The target is a YokE-like PH domain-containing protein from Eubacteriales.

Target sequence: MRGDVEKLLKQDGVHLWQADRNRMEALCGMLAENESVKLVLVGQLNVYYGAVPVPEQINAAVCITDLGILIYGKVWKNEISLRKPWRKLSSFDTSAGKISGVHLALSDAGRKYLFTENYRGRVSEQHKDELEKIKQAYYYTDQE

Starting nanobody, numbered sequentially along the chain: EVQLVESGGGLVQAGGSLRLSCVASGITLGDSLNAWYRQPPGNERDWVATILSELILYADSVKGRFTVSRDNAKNTLYLQMNSLEPEDTATYYCWDQKGKIWGQGTLVTVSS

This is the structural model for those sequences.
């Protein structure tokens, strides 16, 4: 586990079960050496494109960095890995639910991704505030 | 006991409009992820739109023509369909992620 990711998890008071730890380690393997991780999330992912006969949720981890967004989800043999720089995102929207944590929605290459954080009370409120700061610092800046 | 019931389907001319309703009972839609799907005759069920909190997503084929909304006081999900085309002909289903339940469907037929 990369040290900056481990520090964020400790600050959040998050204990990762083995499967979520494995997903976060997979994300760490995709990070560039000088990439600065700003936020880490675990939760559920929906992916929409074309003919999707059954709505499936996939357990997933997210890293948000100064360079972009990384998402990794795995269920059985099915694997989803996404790495997008800020300038390559068609959209990036966030909100928070009453009974779940923060929500992320983004669009890329004809696919739409919806991520729902596992609810963690006060930590989820901190993550909502951090997401707004991250959007101002990196997303809206790159759109210019 | 948990049930989603779609209504508002029917026969409409191309270019017309319909509003579909999905009334939930035995479960509260609230902050749940809700979606509309459709199944064209003889084809697989396709995703149409999703609403979760303030986030709304549409399939590219319906964006700008369809609008999803939710009335939590009536525990009802809506799909407003405008500028209908024959390719929109399908049975429309609502979905609730919390209950992991489908409605029975409502048929929309768009004639040219």
């Amino acid at each position: 586990m990369r040290g900056d990711v481990e520090k964020l998890l400790k600050q959040d008071g998050v204990h990762l079960w083995q499967a979520d730890r494995n997903r976060m380690e997979a994300l760490c393997g995709m990070l560039a050496e000088n990439e600065s991780v700003k936020l880490v999330l675990v939760g559920q992912l929906n992916v929409y494109y074309g003919a999707v006969p059954v709505p499936e949720q996939i357990n997933a981890a997210v890293c948000i960095t100064d360079l972009g967004i990384l998402i990794y989800g795995k269920v059985w043999k099915n694997e989803i890995s996404l790495r997008k720089p800020w300038r390559k995102l068609s959209s990036f929207d966030t909100s928070a639910g009453k009974i779940s944590g923060v929500h992320l929605a983004l669009s890329d290459a004809g696919r739409k991704y919806l991520f729902t954080e596992n609810y963690r009370g006060r930590v989820s409120e901190q993550h909502k505030d951090e997401l707004e700061k991250i959007k101002q610092a990196y997303y809206y800046t790159d759109q210019e | 006991e948990v049930q989603l019931v779609e209504s508002g389907g029917g026969l409409v001319q191309a270019g017309g409009s319909l509003r579909l309703s999905c009334v939930a009972s035995g479960i509260t839609l609230g902050d749940s992820l809700n979606a509309w799907y459709r199944q064209p005759p003889g084809n697989e069920r396709d995703w149409v739109a999703t609403i979760l909190s303030e986030l709304i997503l549409y399939a590219d084929s319906v964006k700008g023509r369809f609008t999803v909304s939710r009335d939590n006081a009536k525990n009802t999900l809506y799909l407003q369909m405008n500028s209908l085309e024959p390719e929109d002909t399908a049975t429309y289903y609502c979905w609730d992620q919390k209950g992991k339940i489908w409605g029975q469907g409502t048929l929309v037929t768009v004639s040219s």

All structures and binding effects described here are computed, and none has been measured.

The first variant, Q97N, is predicted to bind far worse than the starting design. The binder's Gln97, in CDR3, rests against the target's Gln57. Asparagine keeps the amide but is one carbon shorter, and with it the model finds no reliable placement for the nanobody. Lost reach may matter, though there are no new contacts to check that against.

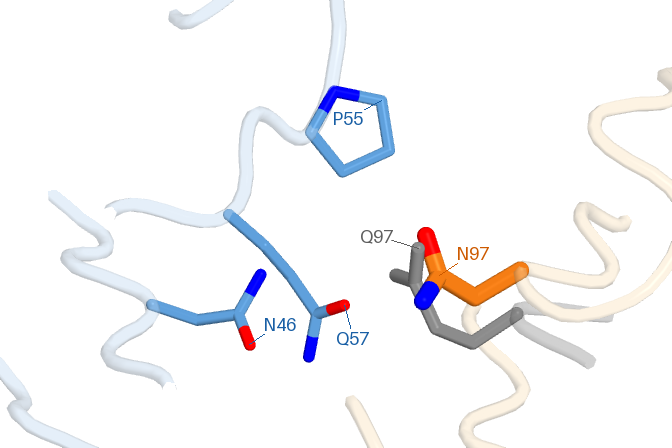
Q97N near the target's Asn46, Pro55 and Gln57, with the old side chain in gray, the new one in orange and target residues in blue. Only one of the repeated predictions is pictured each time, with dashes for its possible hydrogen bonds; a bond that most other predictions lack is treated as absent in the text.

With S53W, predicted binding is greatly reduced. The binder's Ser53, in CDR2, hydrogen-bonds to the backbone of Ala96 in a target loop. Tryptophan replaces that small hydroxyl-bearing side chain with a large double ring, and no trustworthy complex emerges. There may be too little room so close to the target's main chain.

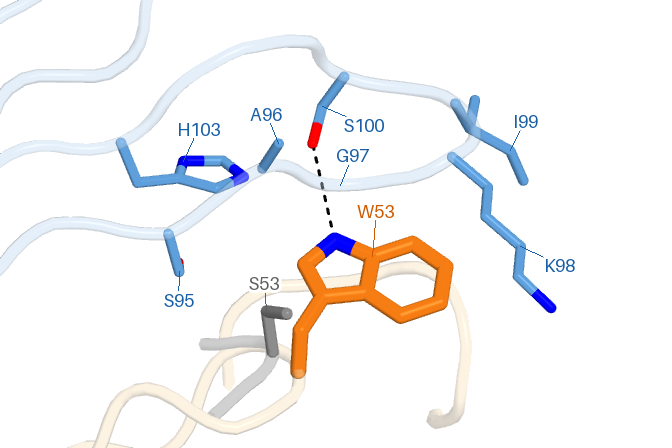
S53W beside the target's Ser95 to Ser100 stretch and His103.

S53Y is also predicted to bind much worse. Tyrosine has a hydroxyl, but carries it at the far end of a ring, poorly placed to take over serine's bond to Ala96. The binding arrangement is again uncertain, which suggests that bulk is the shared problem.

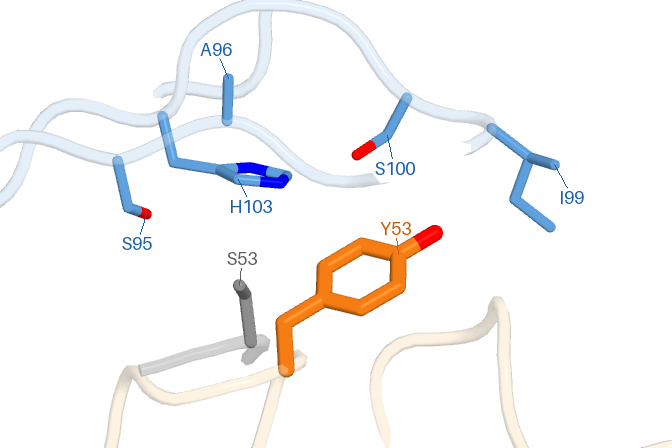
S53Y with the target's Ser95, Ala96, Ile99, Ser100 and His103.

Predicted binding falls sharply with L57W. The binder's Leu57, in CDR2, lies against Tyr48 and Leu114 on the target's strands. Tryptophan is hydrophobic too, yet the model cannot dock this variant with confidence, perhaps because the rigid ring overfills the space.

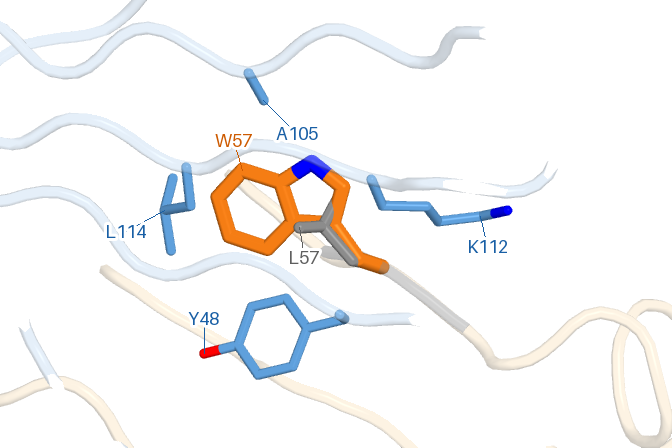
L57W, laid onto the earlier design's pose, with the target's Tyr48, Ala105, Lys112 and Leu114.

L57I leaves predicted binding essentially unchanged. Isoleucine, the same size as leucine but branched nearer the backbone, keeps the contact with the target's Tyr48 and loses Leu114. The binder's Ser53 also gives up its bond to Ala96. These losses carry no clear cost here, and the starting design remains the best so far.

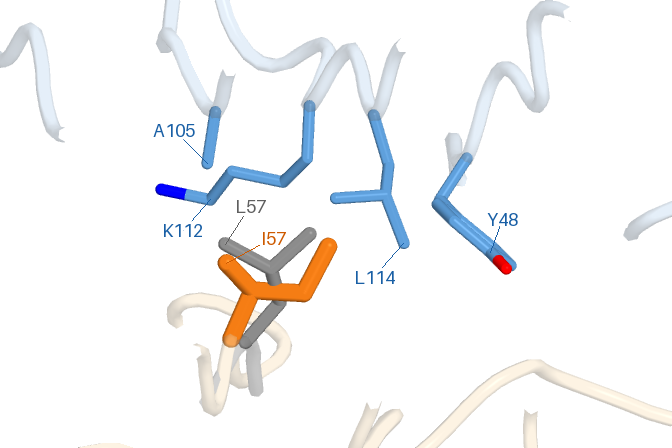
L57I among the target's Tyr48, Ala105, Lys112 and Leu114.

The L55I variant is predicted to bind better. The binder's Leu55, also in CDR2, sits on the target's Asp93, Thr94, Ser95, His103 and Leu104. Isoleucine keeps all of these and adds Ala105 and Leu114. Its branching probably fits the strand surface more closely, covering more nonpolar area without extra bulk. L55I is carried forward in the best design so far.

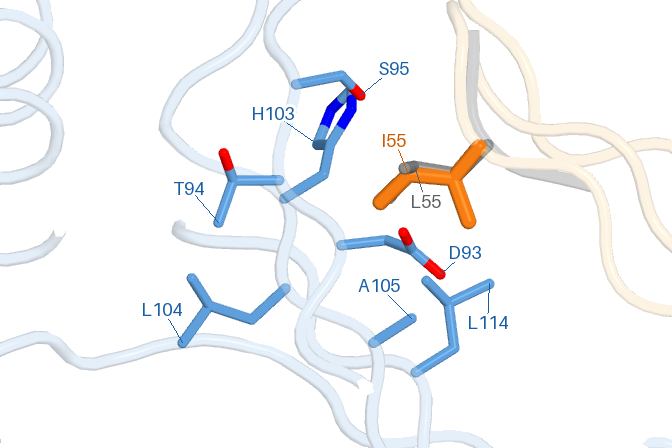
L55I against the target's Asp93, Thr94, Ser95, His103, Leu104, Ala105 and Leu114.

On this new background, Q97N reduces predicted binding. This time the complex is well enough defined to inspect: where glutamine leans on the target's Gln57, asparagine hydrogen-bonds to it. A bond between exposed amides competes with water, so it may not repay the packing that the longer side chain supplies.

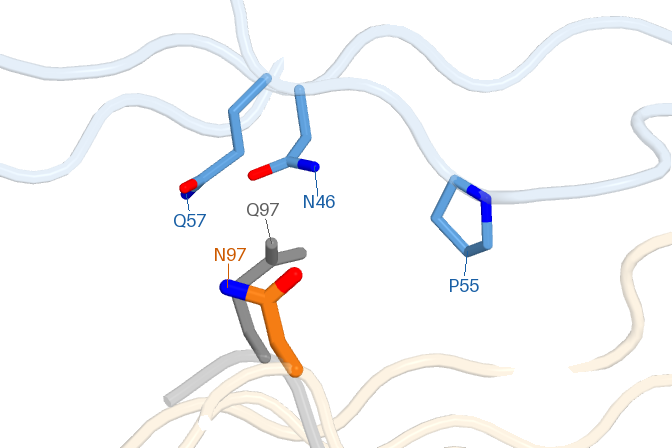
Q97N with the target's Asn46, Pro55 and Gln57.

S53G is predicted to bind worse than the best design so far. With no side chain, glycine loses the bond to the target's Ala96 and makes no lasting contact, while the binder's Ile55 slips off Asp93. Glycine may also loosen CDR2. Together with the aromatic variants, this suggests that the position needs a side chain, but a small one.

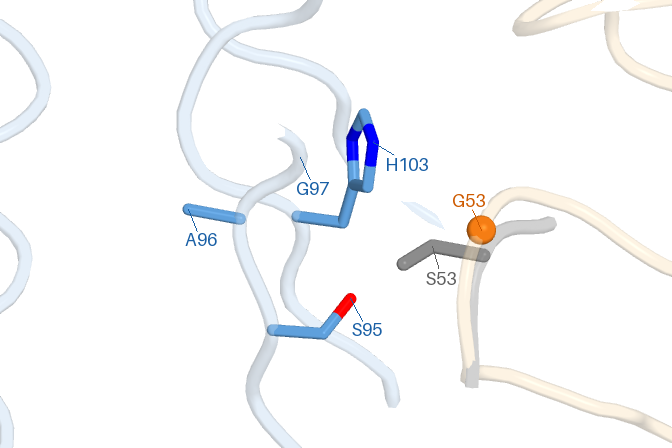
S53G near the target's Ser95, Ala96, Gly97 and His103.

Predicted binding improves with L33I. At this CDR1 position, leucine and isoleucine both press against the target's Leu114, so the contacts do not explain the gain. A subtler fit or a steadier loop is possible. The best design so far now carries L33I+L55I.

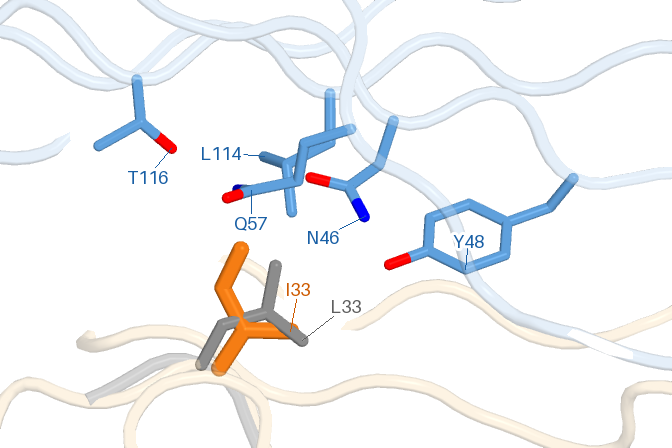
L33I with the target's Asn46, Tyr48, Gln57, Leu114 and Thr116.

I33T brings a large drop in predicted binding. Threonine branches as isoleucine does but is smaller and polar, and it only grazes the target's Tyr48 and Leu114. The binder's Asp31 picks up a contact with the target's Ile99, which evidently does not compensate. Firm nonpolar contact with Leu114 seems to be what position 33 contributes.

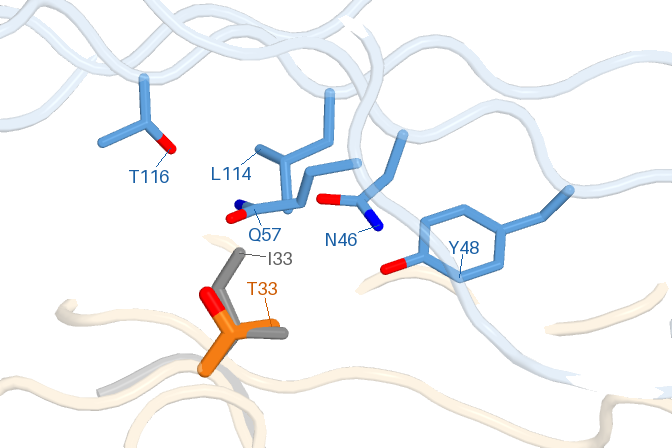
I33T facing the target's Asn46, Tyr48, Gln57, Leu114 and Thr116.

The Q97Y variant is predicted to bind far worse. In the best design so far, the binder's Gln97 hydrogen-bonds to the target's Asn46 as well as touching Gln57. Tyrosine yields no dependable model of the complex. A stiff ring probably cannot stand in for a flexible amide beside these polar residues.

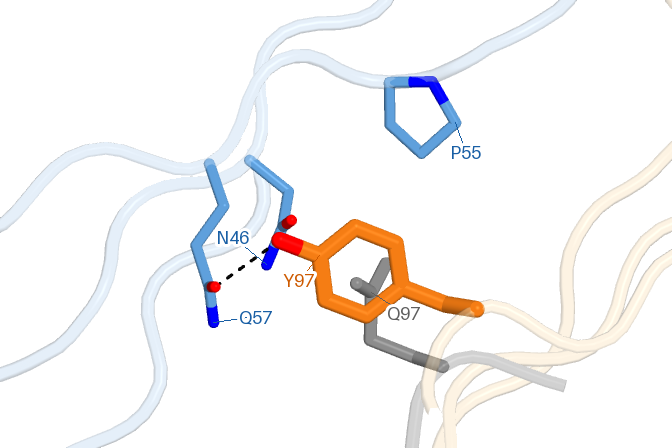
Q97Y beside the target's Asn46, Pro55 and Gln57.

For T50S, predicted binding is reduced. The binder's Thr50, in CDR2, currently touches the target's Tyr48 without a hydrogen bond; serine keeps the contact and adds that bond. Elsewhere, the binder's Ile33 reaches Asn46, its Leu57 regains Leu114, and its Ser53 recovers the bond to Ala96, which the best design so far has lost. These gains do not account for the result. Threonine's methyl group may provide a snugness that matters more than extra contacts.

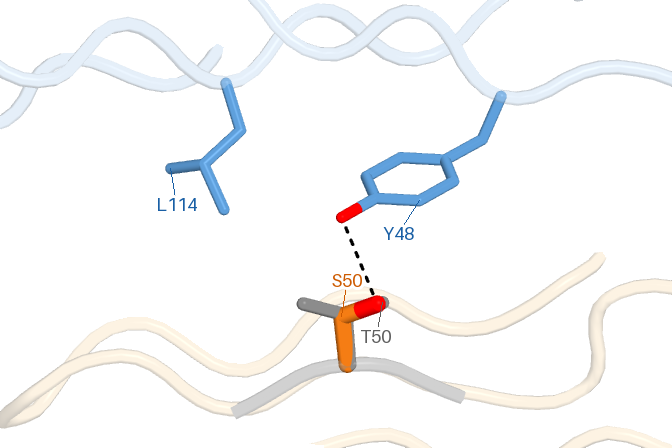
T50S with the target's Tyr48 and Leu114.

Made alongside L33I+L55I, L57I is predicted to bind worse. The binder's Leu57 now spans the target's Tyr48 and Ala105, whereas isoleucine touches only Tyr48. On both backgrounds isoleucine covers less of the target, but only here is there a clear penalty. A mutation's effect can depend on the rest of the design.

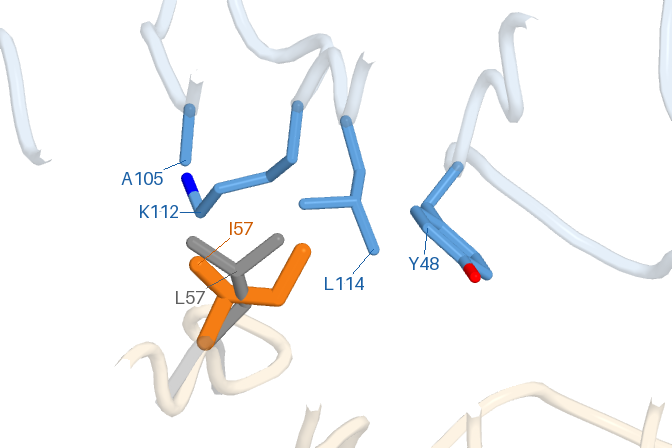
L57I near the target's Tyr48, Ala105, Lys112 and Leu114.

I33E greatly reduces predicted binding. Glutamate still touches the target's Leu114, adds contact with Tyr48, and hydrogen-bonds to Asn46 and Tyr48. The binder's Leu57 gains Leu114, while its Trp102 shifts from the target's Pro55 to Val54. Stripping water from a charged group beside nonpolar residues probably costs more than the new bonds return, consistent with the poor showing of polar threonine here.

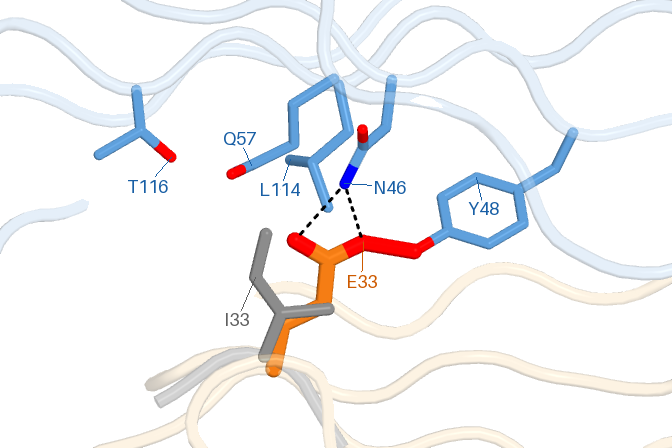
I33E among the target's Asn46, Tyr48, Gln57, Leu114 and Thr116.

Added to L33I+L55I, Q97N is once more predicted to bind worse. Asparagine hydrogen-bonds to the target's Gln57 but gives up glutamine's bond to Asn46 and its packing against Gln57. The shorter amide falls behind on every background tried, which points to length being important.

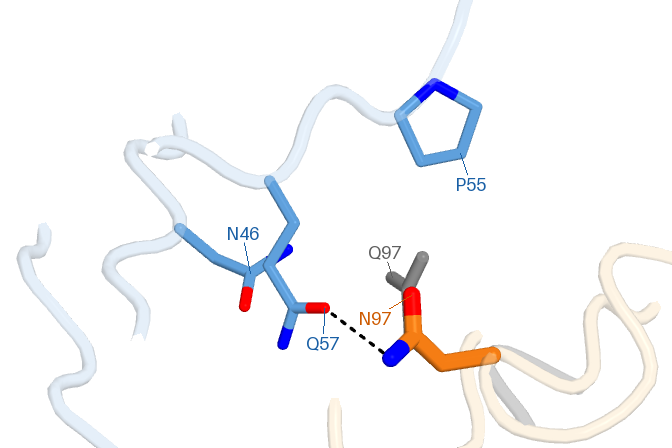
Q97N alongside the target's Asn46, Pro55 and Gln57.

The best design overall is L33I+L55I. It is predicted to bind far better than the starting nanobody, and its interface is modelled with confidence.

Final sequence: EVQLVESGGGLVQAGGSLRLSCVASGITLGDSINAWYRQPPGNERDWVATILSEIILYADSVKGRFTVSRDNAKNTLYLQMNSLEPEDTATYYCWDQKGKIWGQGTLVTVSS

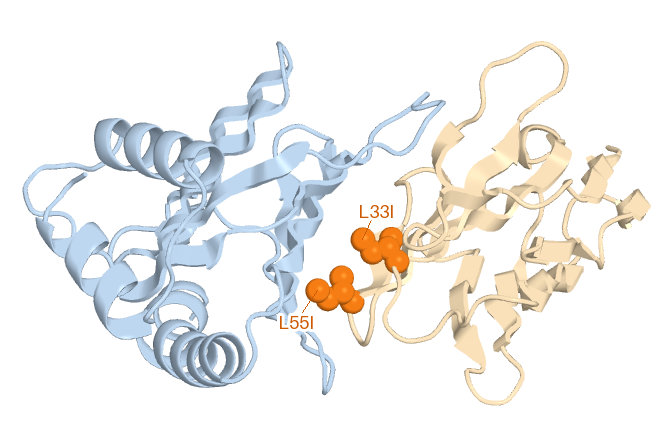
The whole final complex, with the target in pale blue, the binder in pale orange and the side chains that differ from the start as orange spheres.

The predictions favor a binder that covers the target's strands around Tyr48, His103, Ala105 and Leu114 with medium-sized aliphatic side chains. In the binder, that means isoleucine at 33 against Leu114, isoleucine at 55 across Asp93 to Ser95 and His103 to Ala105, and leucine at 57 over Tyr48 and Ala105. Threonine is preferred to serine at 50, beside Tyr48. Position 97 is best served by glutamine, long enough to engage both Asn46 and Gln57. Small serine is favored at 53, although its bond to Ala96 is absent from the final model.

Other binder residues support the modelled interface but were never varied, so their preferences are untested. Leu52 lies on the target's His103 and Leu114, and Trp47 on Tyr48 and Lys112. Asp60 forms a salt bridge with Lys112, and Tyr37, Trp95 and Trp102 gather around the target's Pro55. Glu44 and Glu54 touch the target's Ala51 and Ser95, respectively.

The predictions argue against large aromatic rings at binder positions 53, 57 and 97, polar or charged side chains at 33, and shortening the side chains at 50, 53 or 97. On this surface they favor close shape matching over added bulk or additional hydrogen bonds.